# Editing a minibinder against a DUF4864 protein

The target is a DUF4864 domain-containing protein from Alphaproteobacteria: MRVFLLTLVVVFAATSAKADNSLPETETAAIRTVIQDQLDAFNRDDGVRAFSHASPDIQGIFQTVEVFMTMVRSGYQPVYRSARHEFGQLHVVDGEPIQEVYVTGQDGMAALAVYTMQQQPDGTWKINGCSLYPVPDVSV

The starting binder has 88 residues: EEVAELFAALMSASAEEYEEISEELLEKIKEEVDEEDYENIKEVLENIYKKYSESDDDDDDDDSKKKFLKNFFQPVYNYYQEVKEKNQ

This is the structural model for those sequences.
Amino acid sequence: MRVFLLTLVVVFAATSAKADNSLPETETAAIRTVIQDQLDAFNRDDGVRAFSHASPDIQGIFQTVEVFMTMVRSGYQPVYRSARHEFGQLHVVDGEPIQEVYVTGQDGMAALAVYTMQQQPDGTWKINGCSLYPVPDVSV
Amino acid sequence: EEVAELFAALMSASAEEYEEISEELLEKIKEEVDEEDYENIKEVLENIYKKYSESDDDDDDDDSKKKFLKNFFQPVYNYYQEVKEKNQ
Repeated sequence: MRVFLLTLVVVFAATSAKADNSLPETETAAIRTVIQDQLDAFNRDDGVRAFSHASPDIQGIFQTVEVFMTMVRSGYQPVYRSARHEFGQLHVVDGEPIQEVYVTGQDGMAALAVYTMQQQPDGTWKINGCSLYPVPDVSV
Repeated sequence: EEVAELFAALMSASAEEYEEISEELLEKIKEEVDEEDYENIKEVLENIYKKYSESDDDDDDDDSKKKFLKNFFQPVYNYYQEVKEKNQ
């Protein structure tokens, strides 16, 4: 009973936001720069630059810029033609940064893009995954 | 539907089960998309399988495998959903 009460106090205190970002701000900024550069590259149809931000694993799976761009164009429209983006929370899970990005496509469609990031041996960041989730339309 | 269930089955498949499930998945996708889209899906699924087989050892928990597979299967599923709608 007393141990249970102490556990409750610790759990309540642990709900405070003590470590919502365990990366240095310089690394967080570097991650966000990579994502923004890829979004800009998609809007220019610069497939070489957009593909260059993908991790070696992603590049091995898609193998060519042409296949990569084809799948992004068809399956990731708000990312492929973004009009606006807003960075959300960054979380580190098992050493991998996960960056939330709220994206509005040029057609007005909103999505939550969740990027999994991978640090390279030279310290640079690559995108190792991106999942899209719908968000409510909140146009005002 | 059958394709969505087969994609979900791939995410839980062992390396031995993957090849059989992917063959069934590709047979159904072939009926729904044009030849170029089918070949793109097939190539990417084969490459995911190679990557999965290279990293398939006994030390990972179920959540780590699901995260790995989700990062690679999600683009393919999104692509299939879009190109399927073009054929209706």

The site combines the target's hydrophobic Ile58, Ile61, Phe62, Met71 and Tyr76 with polar residues such as its Asp57, Thr70 and Ser74. The binder meets it with helix 3, which carries Val44, Asn47, Ile48 and Lys51, and helix 4, which carries Lys70, Asn71, Phe72, Pro75, Asn78, Tyr79 and Glu82.

Every structure and outcome here is a computed view of the interface, not a laboratory measurement. Each mutant is made from, and compared with, the best design so far, called the parent. Edits are always in the binder, and target residues are identified as such.

Mutant 1. With Asn47→Asp/Asn78→Gly on the binder, predicted affinity decreases relative to the parent. Asp47 still rests against target Ile61 and gains a hydrogen bond to target Gln63, but loses asparagine's bond to the target's Ile61 backbone. Gly78 gives up both packing and a backbone hydrogen bond at target Gly75. Either loss could contribute, and the starting design remains the parent.

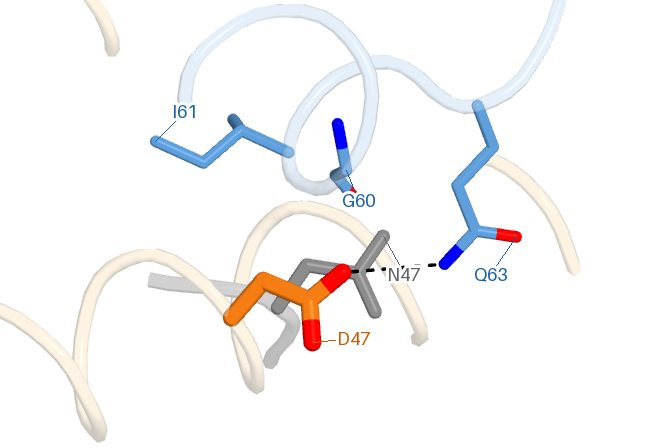
Asn47→Asp beside target Gly60, Ile61 and Gln63, with the old side chain gray, the new one orange and target residues blue. Dashes in these pictures mark polar contacts in a single prediction; the text follows the consensus of the predictions, so the two can differ.

Mutant 2. In silico, the affinity of Ile48→Tyr/Asn71→Phe/Tyr79→Gln declines sharply. In the parent, Ile48 lies against target Ile61, Asn71 against target Gly129, and Tyr79 against target Thr70 and Met71. The mutant cannot be placed reliably, so its contacts are unknown. Crowding by two new rings and the loss of an existing one are both plausible causes.

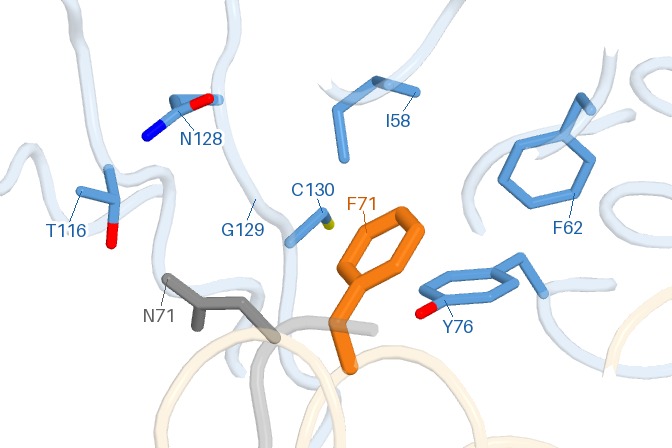
Asn71→Phe among target residues including Asn128, Gly129 and Cys130.

Mutant 3. It seems that Lys67→Arg/Asn78→Gly, placed in the parent, is favorable to predicted binding. Lys67 only grazes target Val93 and Ile98, whereas the longer arginine settles against the latter. Gly78 again sacrifices its hydrogen bond, but Asn71 and Gln74 gain contacts with target Tyr76, and Gln74 bonds to the backbone of target Leu132. Since Gly78 also appears in mutant 1, arginine is a tempting explanation, though it is not tested alone. Both edits carry forward.

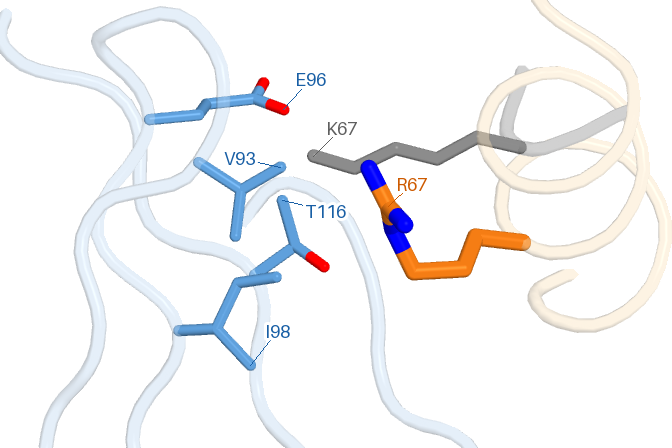
Lys67→Arg near target Val93, Glu96 and Ile98.

Mutant 4. Here is what Gln74→Val/Pro75→Phe/Glu82→Leu does to this binder: it lowers modelled affinity. Valine cannot reproduce glutamine's hydrogen bond to the backbone of target Leu132, nor leucine glutamate's bond to target Ser74. Phe75 finds target Phe62 and Tyr76, but the binder shifts and Asn71 loses contacts. The added hydrophobic surface apparently does not repay these losses.

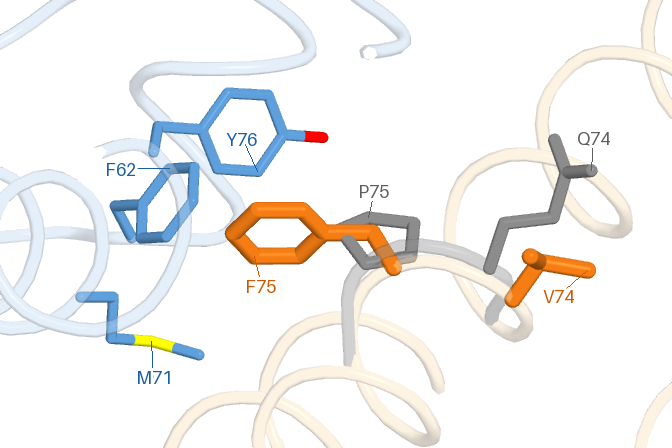
Pro75→Phe and Gln74→Val near target Phe62, Met71 and Tyr76, with the old binder overlaid on the new pose.

Mutant 5. The edits are Ser64→Ala/Gly78→Leu/Glu82→Gln; binding rises, per the model. Leu78 covers target Gly75 and Tyr76, where glycine has no side chain to offer. Gln82 packs against target Ser74 in place of a hydrogen bond, and position 64 has no lasting contact before or after. Asn47 also gains packing against target Gln63, while some contacts elsewhere lapse. Leucine's new surface is a plausible contributor, and all three edits enter the parent.

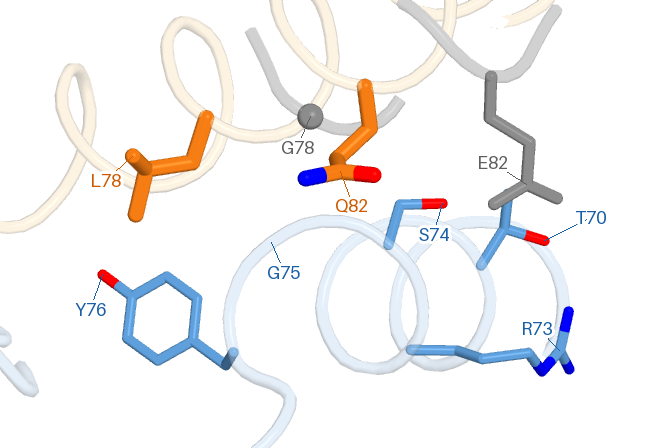
Gly78→Leu and Glu82→Gln alongside target Ser74, Gly75 and Tyr76.

Mutant 6. With Arg67→Lys/Leu78→Asn/Gln82→Lys on the binder, expected affinity decreases. Arg67 forms a salt bridge with target Asp94 in this parent, and lysine preserves it, just as Lys82 preserves contact with target Ser74. Asn78, however, only brushes target Gly75 and Tyr76, and hydrogen bonds from Lys70, Asn71 and Gln74 disappear. The result is consistent with leucine's packing being useful.

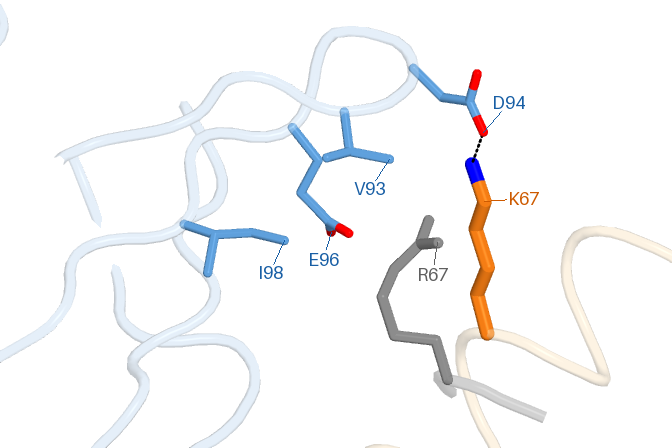
Arg67→Lys near target Asp94, Glu96 and Ile98.

Mutant 7. In silico, Ile41→Val/Asn47→Tyr/Pro75→Val falls far below the parent in affinity. Ile41 hardly reaches the target, but Asn47 hydrogen-bonds to target Ile61 and Gln63, and Pro75 nestles against target Phe62 and Tyr76. No dependable arrangement emerges for the mutant, so suspicion falls on the latter two edits only because of what they replace.

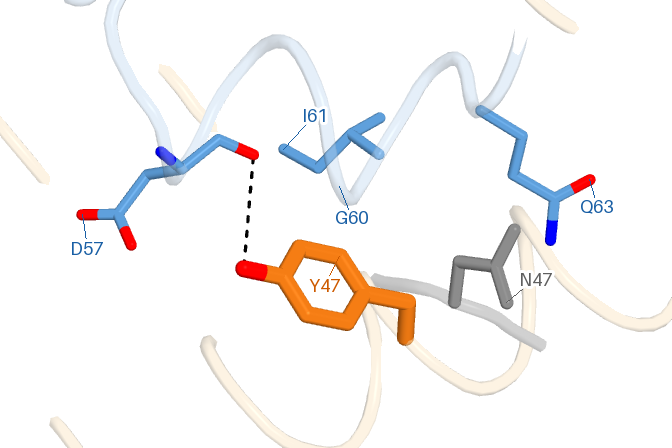
Asn47→Tyr beside target Asp57, Gly60, Ile61 and Gln63.

Mutant 8. Placed in the parent, Val44→Tyr/Lys51→Ala/Arg67→Phe seems strongly unfavorable to predicted binding. Tyr44 keeps valine's contacts with target Phe62 and Met71 and adds target Ile61. The other edits remove the positive charges paired with target Asp57 and Asp94, and hydrogen bonds to target Ser131 and Tyr133 also go. Losing both salt bridges may outweigh anything the ring adds.

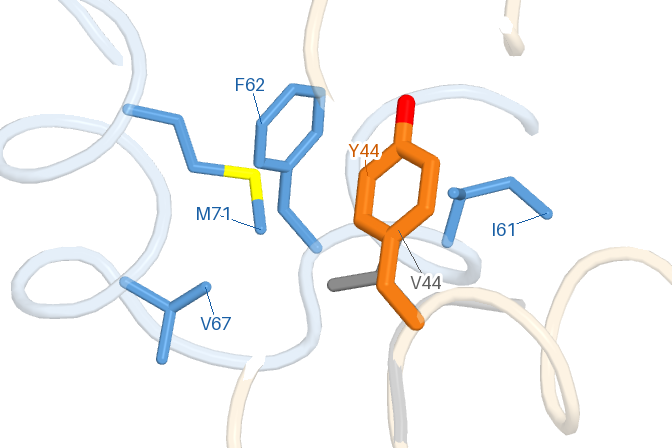
Val44→Tyr among target Ile61, Phe62, Val67 and Met71.

Mutant 9. Here is what Lys51→Arg/Lys70→Glu does: it leaves computed affinity about unchanged. Arg51 retains the salt bridge to target Asp57 and also leans on target Ile61. Glu70 loses lysine's hydrogen bond to target Tyr133. Unless the effects cancel, this suggests that either positive residue serves at 51 and that the bond from 70 is dispensable. The parent stays.

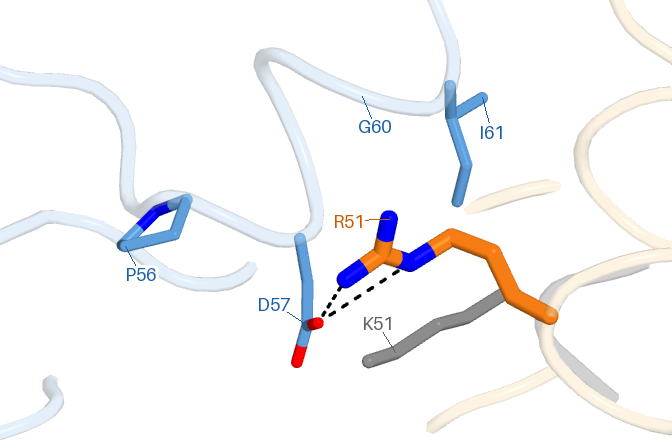
Lys51→Arg beside target Asp57, Gly60 and Ile61.

Mutant 10. The edits are Lys51→Met/Lys70→Tyr/Tyr79→Leu; binding drops steeply, per the model. Methionine cannot form the salt bridge to target Asp57, and leucine lacks the broad ring that spans target Thr70, Met71 and Ser74. Given mutant 9, these look likelier causes than the edit at 70, but the mutant's placement is too uncertain to show it.

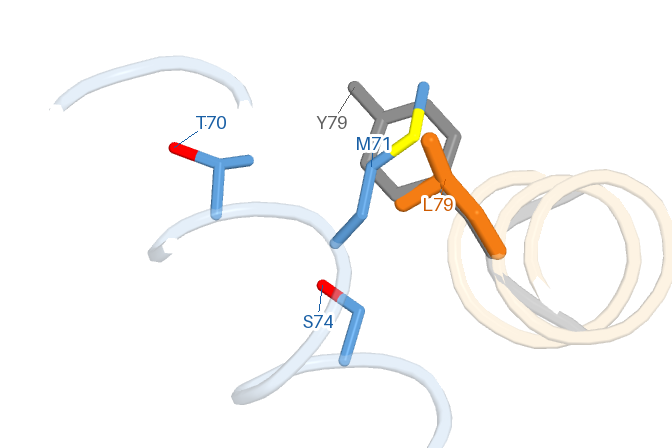
Tyr79→Leu, overlaid on the parent's pose, near target Thr70, Met71 and Ser74.

Mutant 11. With Asn47→Ser/Leu78→Gln on the binder, predicted affinity decreases greatly. Serine keeps the hydrogen bonds to target Ile61 and Gln63, though it no longer packs against the latter. Polar Gln78 loses target Tyr76 and merely skims target Gly75, while Lys70 and Asn71 lose their contacts too. A loosened helix 4 may be responsible, although serine cannot be cleared.

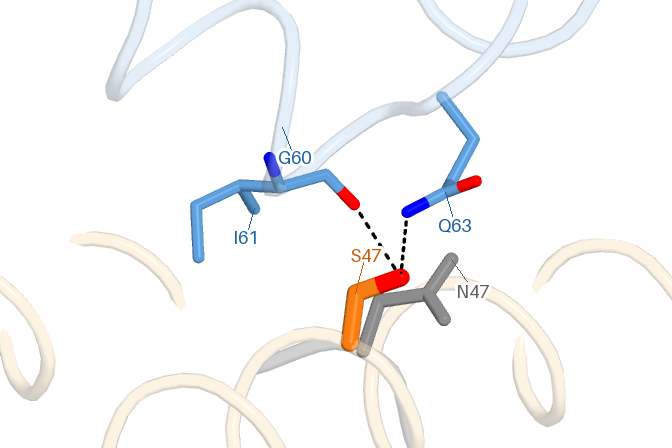
Asn47→Ser next to target Gly60, Ile61 and Gln63.

Mutant 12. In silico, the affinity of Glu43→Ala/Asn71→Ser/Phe72→Met improves over the parent. Met72 meets target Ile58 and Ile61, as phenylalanine does. Ala43 drops a marginal contact, and Ser71 gives up packing against target Gly129 and a hydrogen bond to target Ser131. Lys70 also loses its bond, but Phe68 now reaches target Ile58 and Lys51 target Ile61. Smaller or more flexible side chains may let their neighbors seat better on this hydrophobic patch. All three edits carry forward.

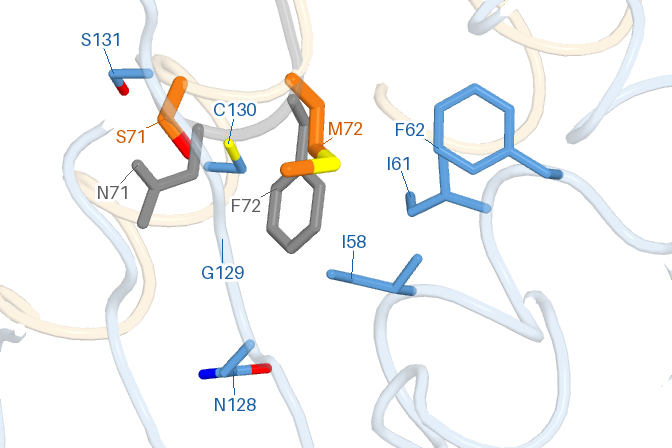
Phe72→Met and Asn71→Ser near target Ile58, Ile61, Gly129 and Ser131.

Mutant 13. It seems that Asp63→Gly/Tyr79→Phe makes little difference to predicted binding. Phe79 covers target Thr70, Met71 and Ser74 just as tyrosine does, suggesting that the ring matters more than its hydroxyl. Gly63 makes only a glancing contact with target Asp94, and Lys51 slips off target Ile61. Neither edit is kept.

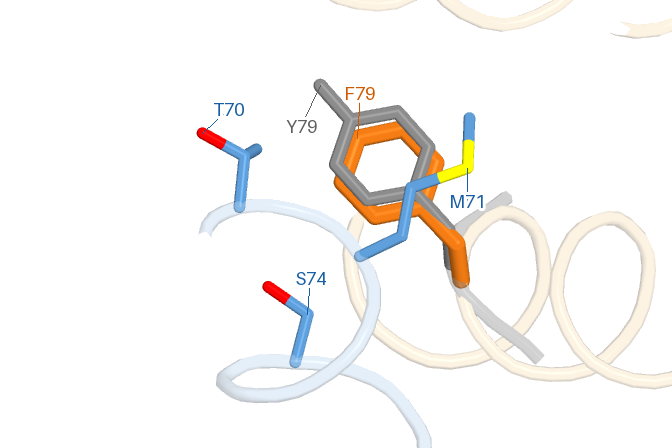
Tyr79→Phe beside target Thr70, Met71 and Ser74.

Mutant 14. Here is what Asn47→Trp/Ile48→Leu/Leu78→Ser does: it lowers modelled affinity drastically. The edits alter two residues that hold target Ile61 and remove the leucine lying over target Gly75 and Tyr76. Disturbing both helices together may be too much, but there is no trustworthy complex to inspect.

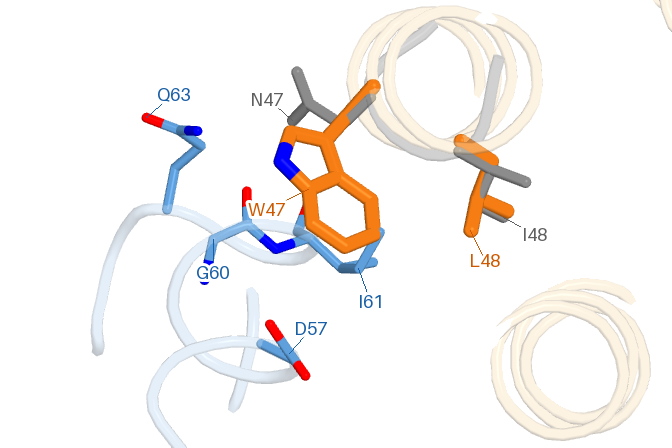
Asn47→Trp and Ile48→Leu, overlaid on the parent's pose, near target Gly60, Ile61 and Gln63.

Mutant 15. The edits are Asn47→Leu/Lys51→Ile/Met72→Tyr; binding drops sharply, per the model. The binder's position is unresolved, leaving chemistry as the guide. Leucine's side chain cannot hydrogen-bond to the backbone of target Ile61, isoleucine cannot pair with target Asp57, and tyrosine would bring a hydroxyl toward the target's nonpolar Ile58 and Ile61.

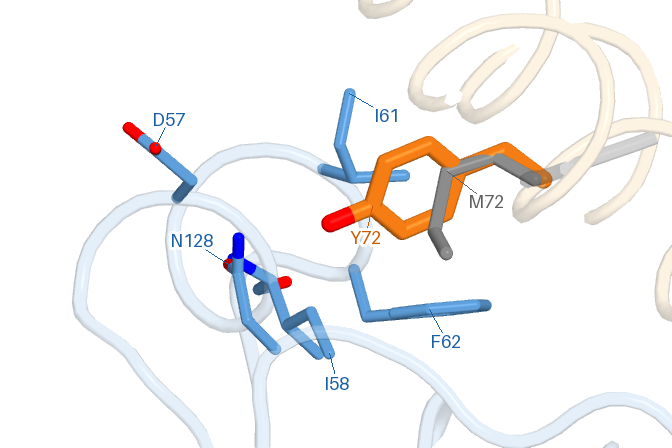
Met72→Tyr, overlaid on the parent's pose, among target Ile58, Ile61 and Phe62.

Mutant 16. With Asn40→Glu/Asn47→Trp/Leu69→Ile on the binder, expected affinity decreases greatly, and again no reliable complex emerges. In the parent, Asn40 only skirts the target and Leu69 has no stable contact with it. That points toward bulky tryptophan displacing the small amide at target Ile61 and Gln63, though indirect effects of the other edits remain possible.

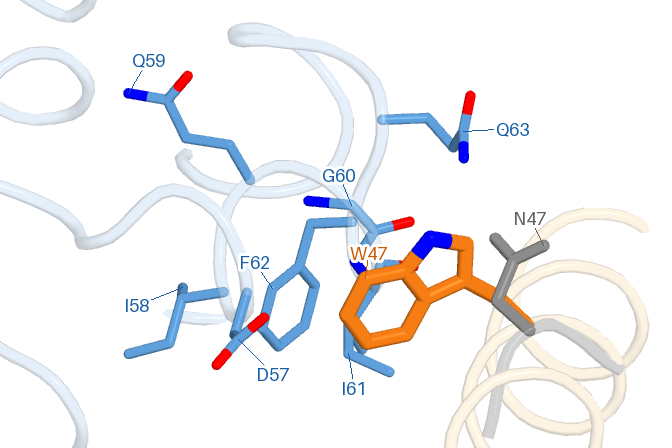
Asn47→Trp alongside target residues Asp57 through Gln63.

Mutant 17. In silico, the affinity of Phe68→Thr/Gln74→Leu declines steeply. Phe68 spans target Asp57, Ile58, Ile61 and Asn128, whereas threonine scarcely reaches the last of these. Gln74 hydrogen-bonds to target Tyr76 and the backbone of target Leu132, whereas leucine finds no steady partner. Either the lost aromatic surface or the lost polar anchor could explain the decline.

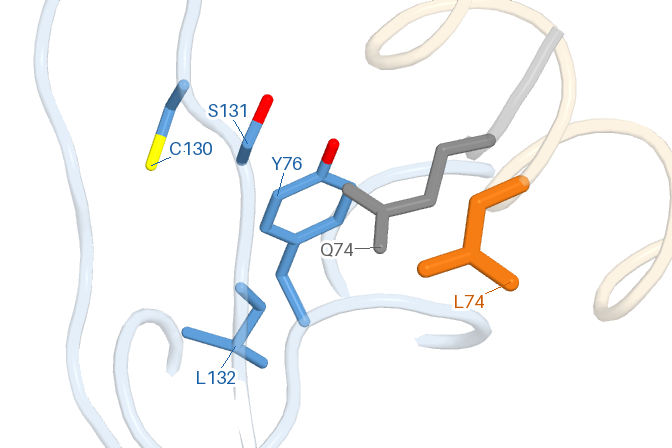
Gln74→Leu near target Tyr76, Ser131 and Leu132.

Mutant 18. Placed in the parent, Asn40→Ser/Lys51→Asn/Pro75→Tyr seems unfavorable to predicted binding. Position 40 stays peripheral, and Tyr75 touches the same target residues as proline, Phe62 and Tyr76. Asn51 keeps contact with target Ile61 but loses the salt bridge to target Asp57, and Arg67 trades its bridge to target Asp94 for packing against target Ile98. As in mutant 8, the missing charge pairs are a plausible cause.

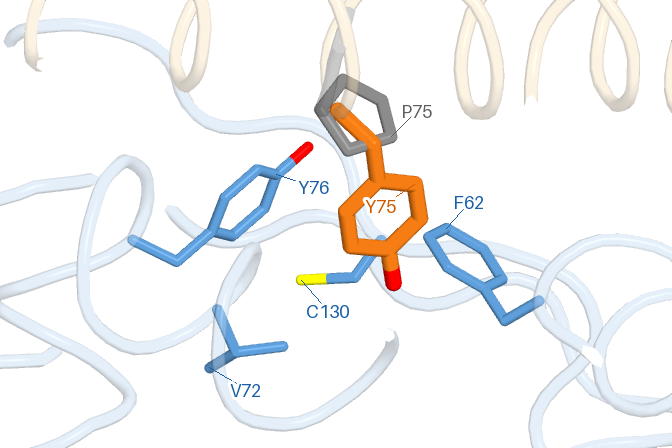
Pro75→Tyr among target Phe62, Val72, Tyr76 and Cys130.

The best design overall is mutant 12, with a confidently modelled interface and far better predicted binding than the start: EEVAELFAALMSASAEEYEEISEELLEKIKEEVDEEDYENIKAVLENIYKKYSESDDDDDDDDAKKRFLKSMFQPVYLYYQQVKEKNQ

It differs from the starting binder by Glu43→Ala/Ser64→Ala/Lys67→Arg/Asn71→Ser/Phe72→Met/Asn78→Leu/Glu82→Gln.

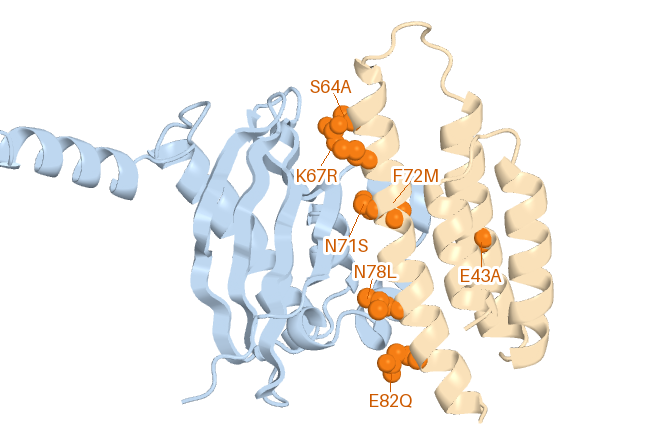
The whole final complex, with the target pale blue, the binder pale orange and side chains that differ from the start as orange spheres.

Against this target, the predictions favor close hydrophobic packing held by specific polar contacts, although grouped edits make each position's role an inference. Val44, Ile48, Phe68, Met72 and compact Pro75 cover the patch formed by target Ile58, Ile61, Phe62, Met71 and Tyr76. Leucine is favored at 78, over target Gly75 and Tyr76. Position 79 suits an aromatic ring, either tyrosine or phenylalanine, with Gln82 nearby on target Ser74.

Around that patch, the predictions favor Asn47 for its bond to the backbone of target Ile61, and Gln74 for its bonds to target Tyr76 and Leu132. They also favor positive charges facing the target's aspartates: lysine or arginine at 51 for target Asp57, and arginine at 67 for target Asp94. Hydrogen bonds from binder positions 70 and 71 appear expendable. The predictions argue against replacing Asn47, especially with a large ring, against trading the polar anchors or salt bridges for hydrophobic side chains, and against enlarging Pro75, making Leu78 polar or removing the rings at 68 and 79.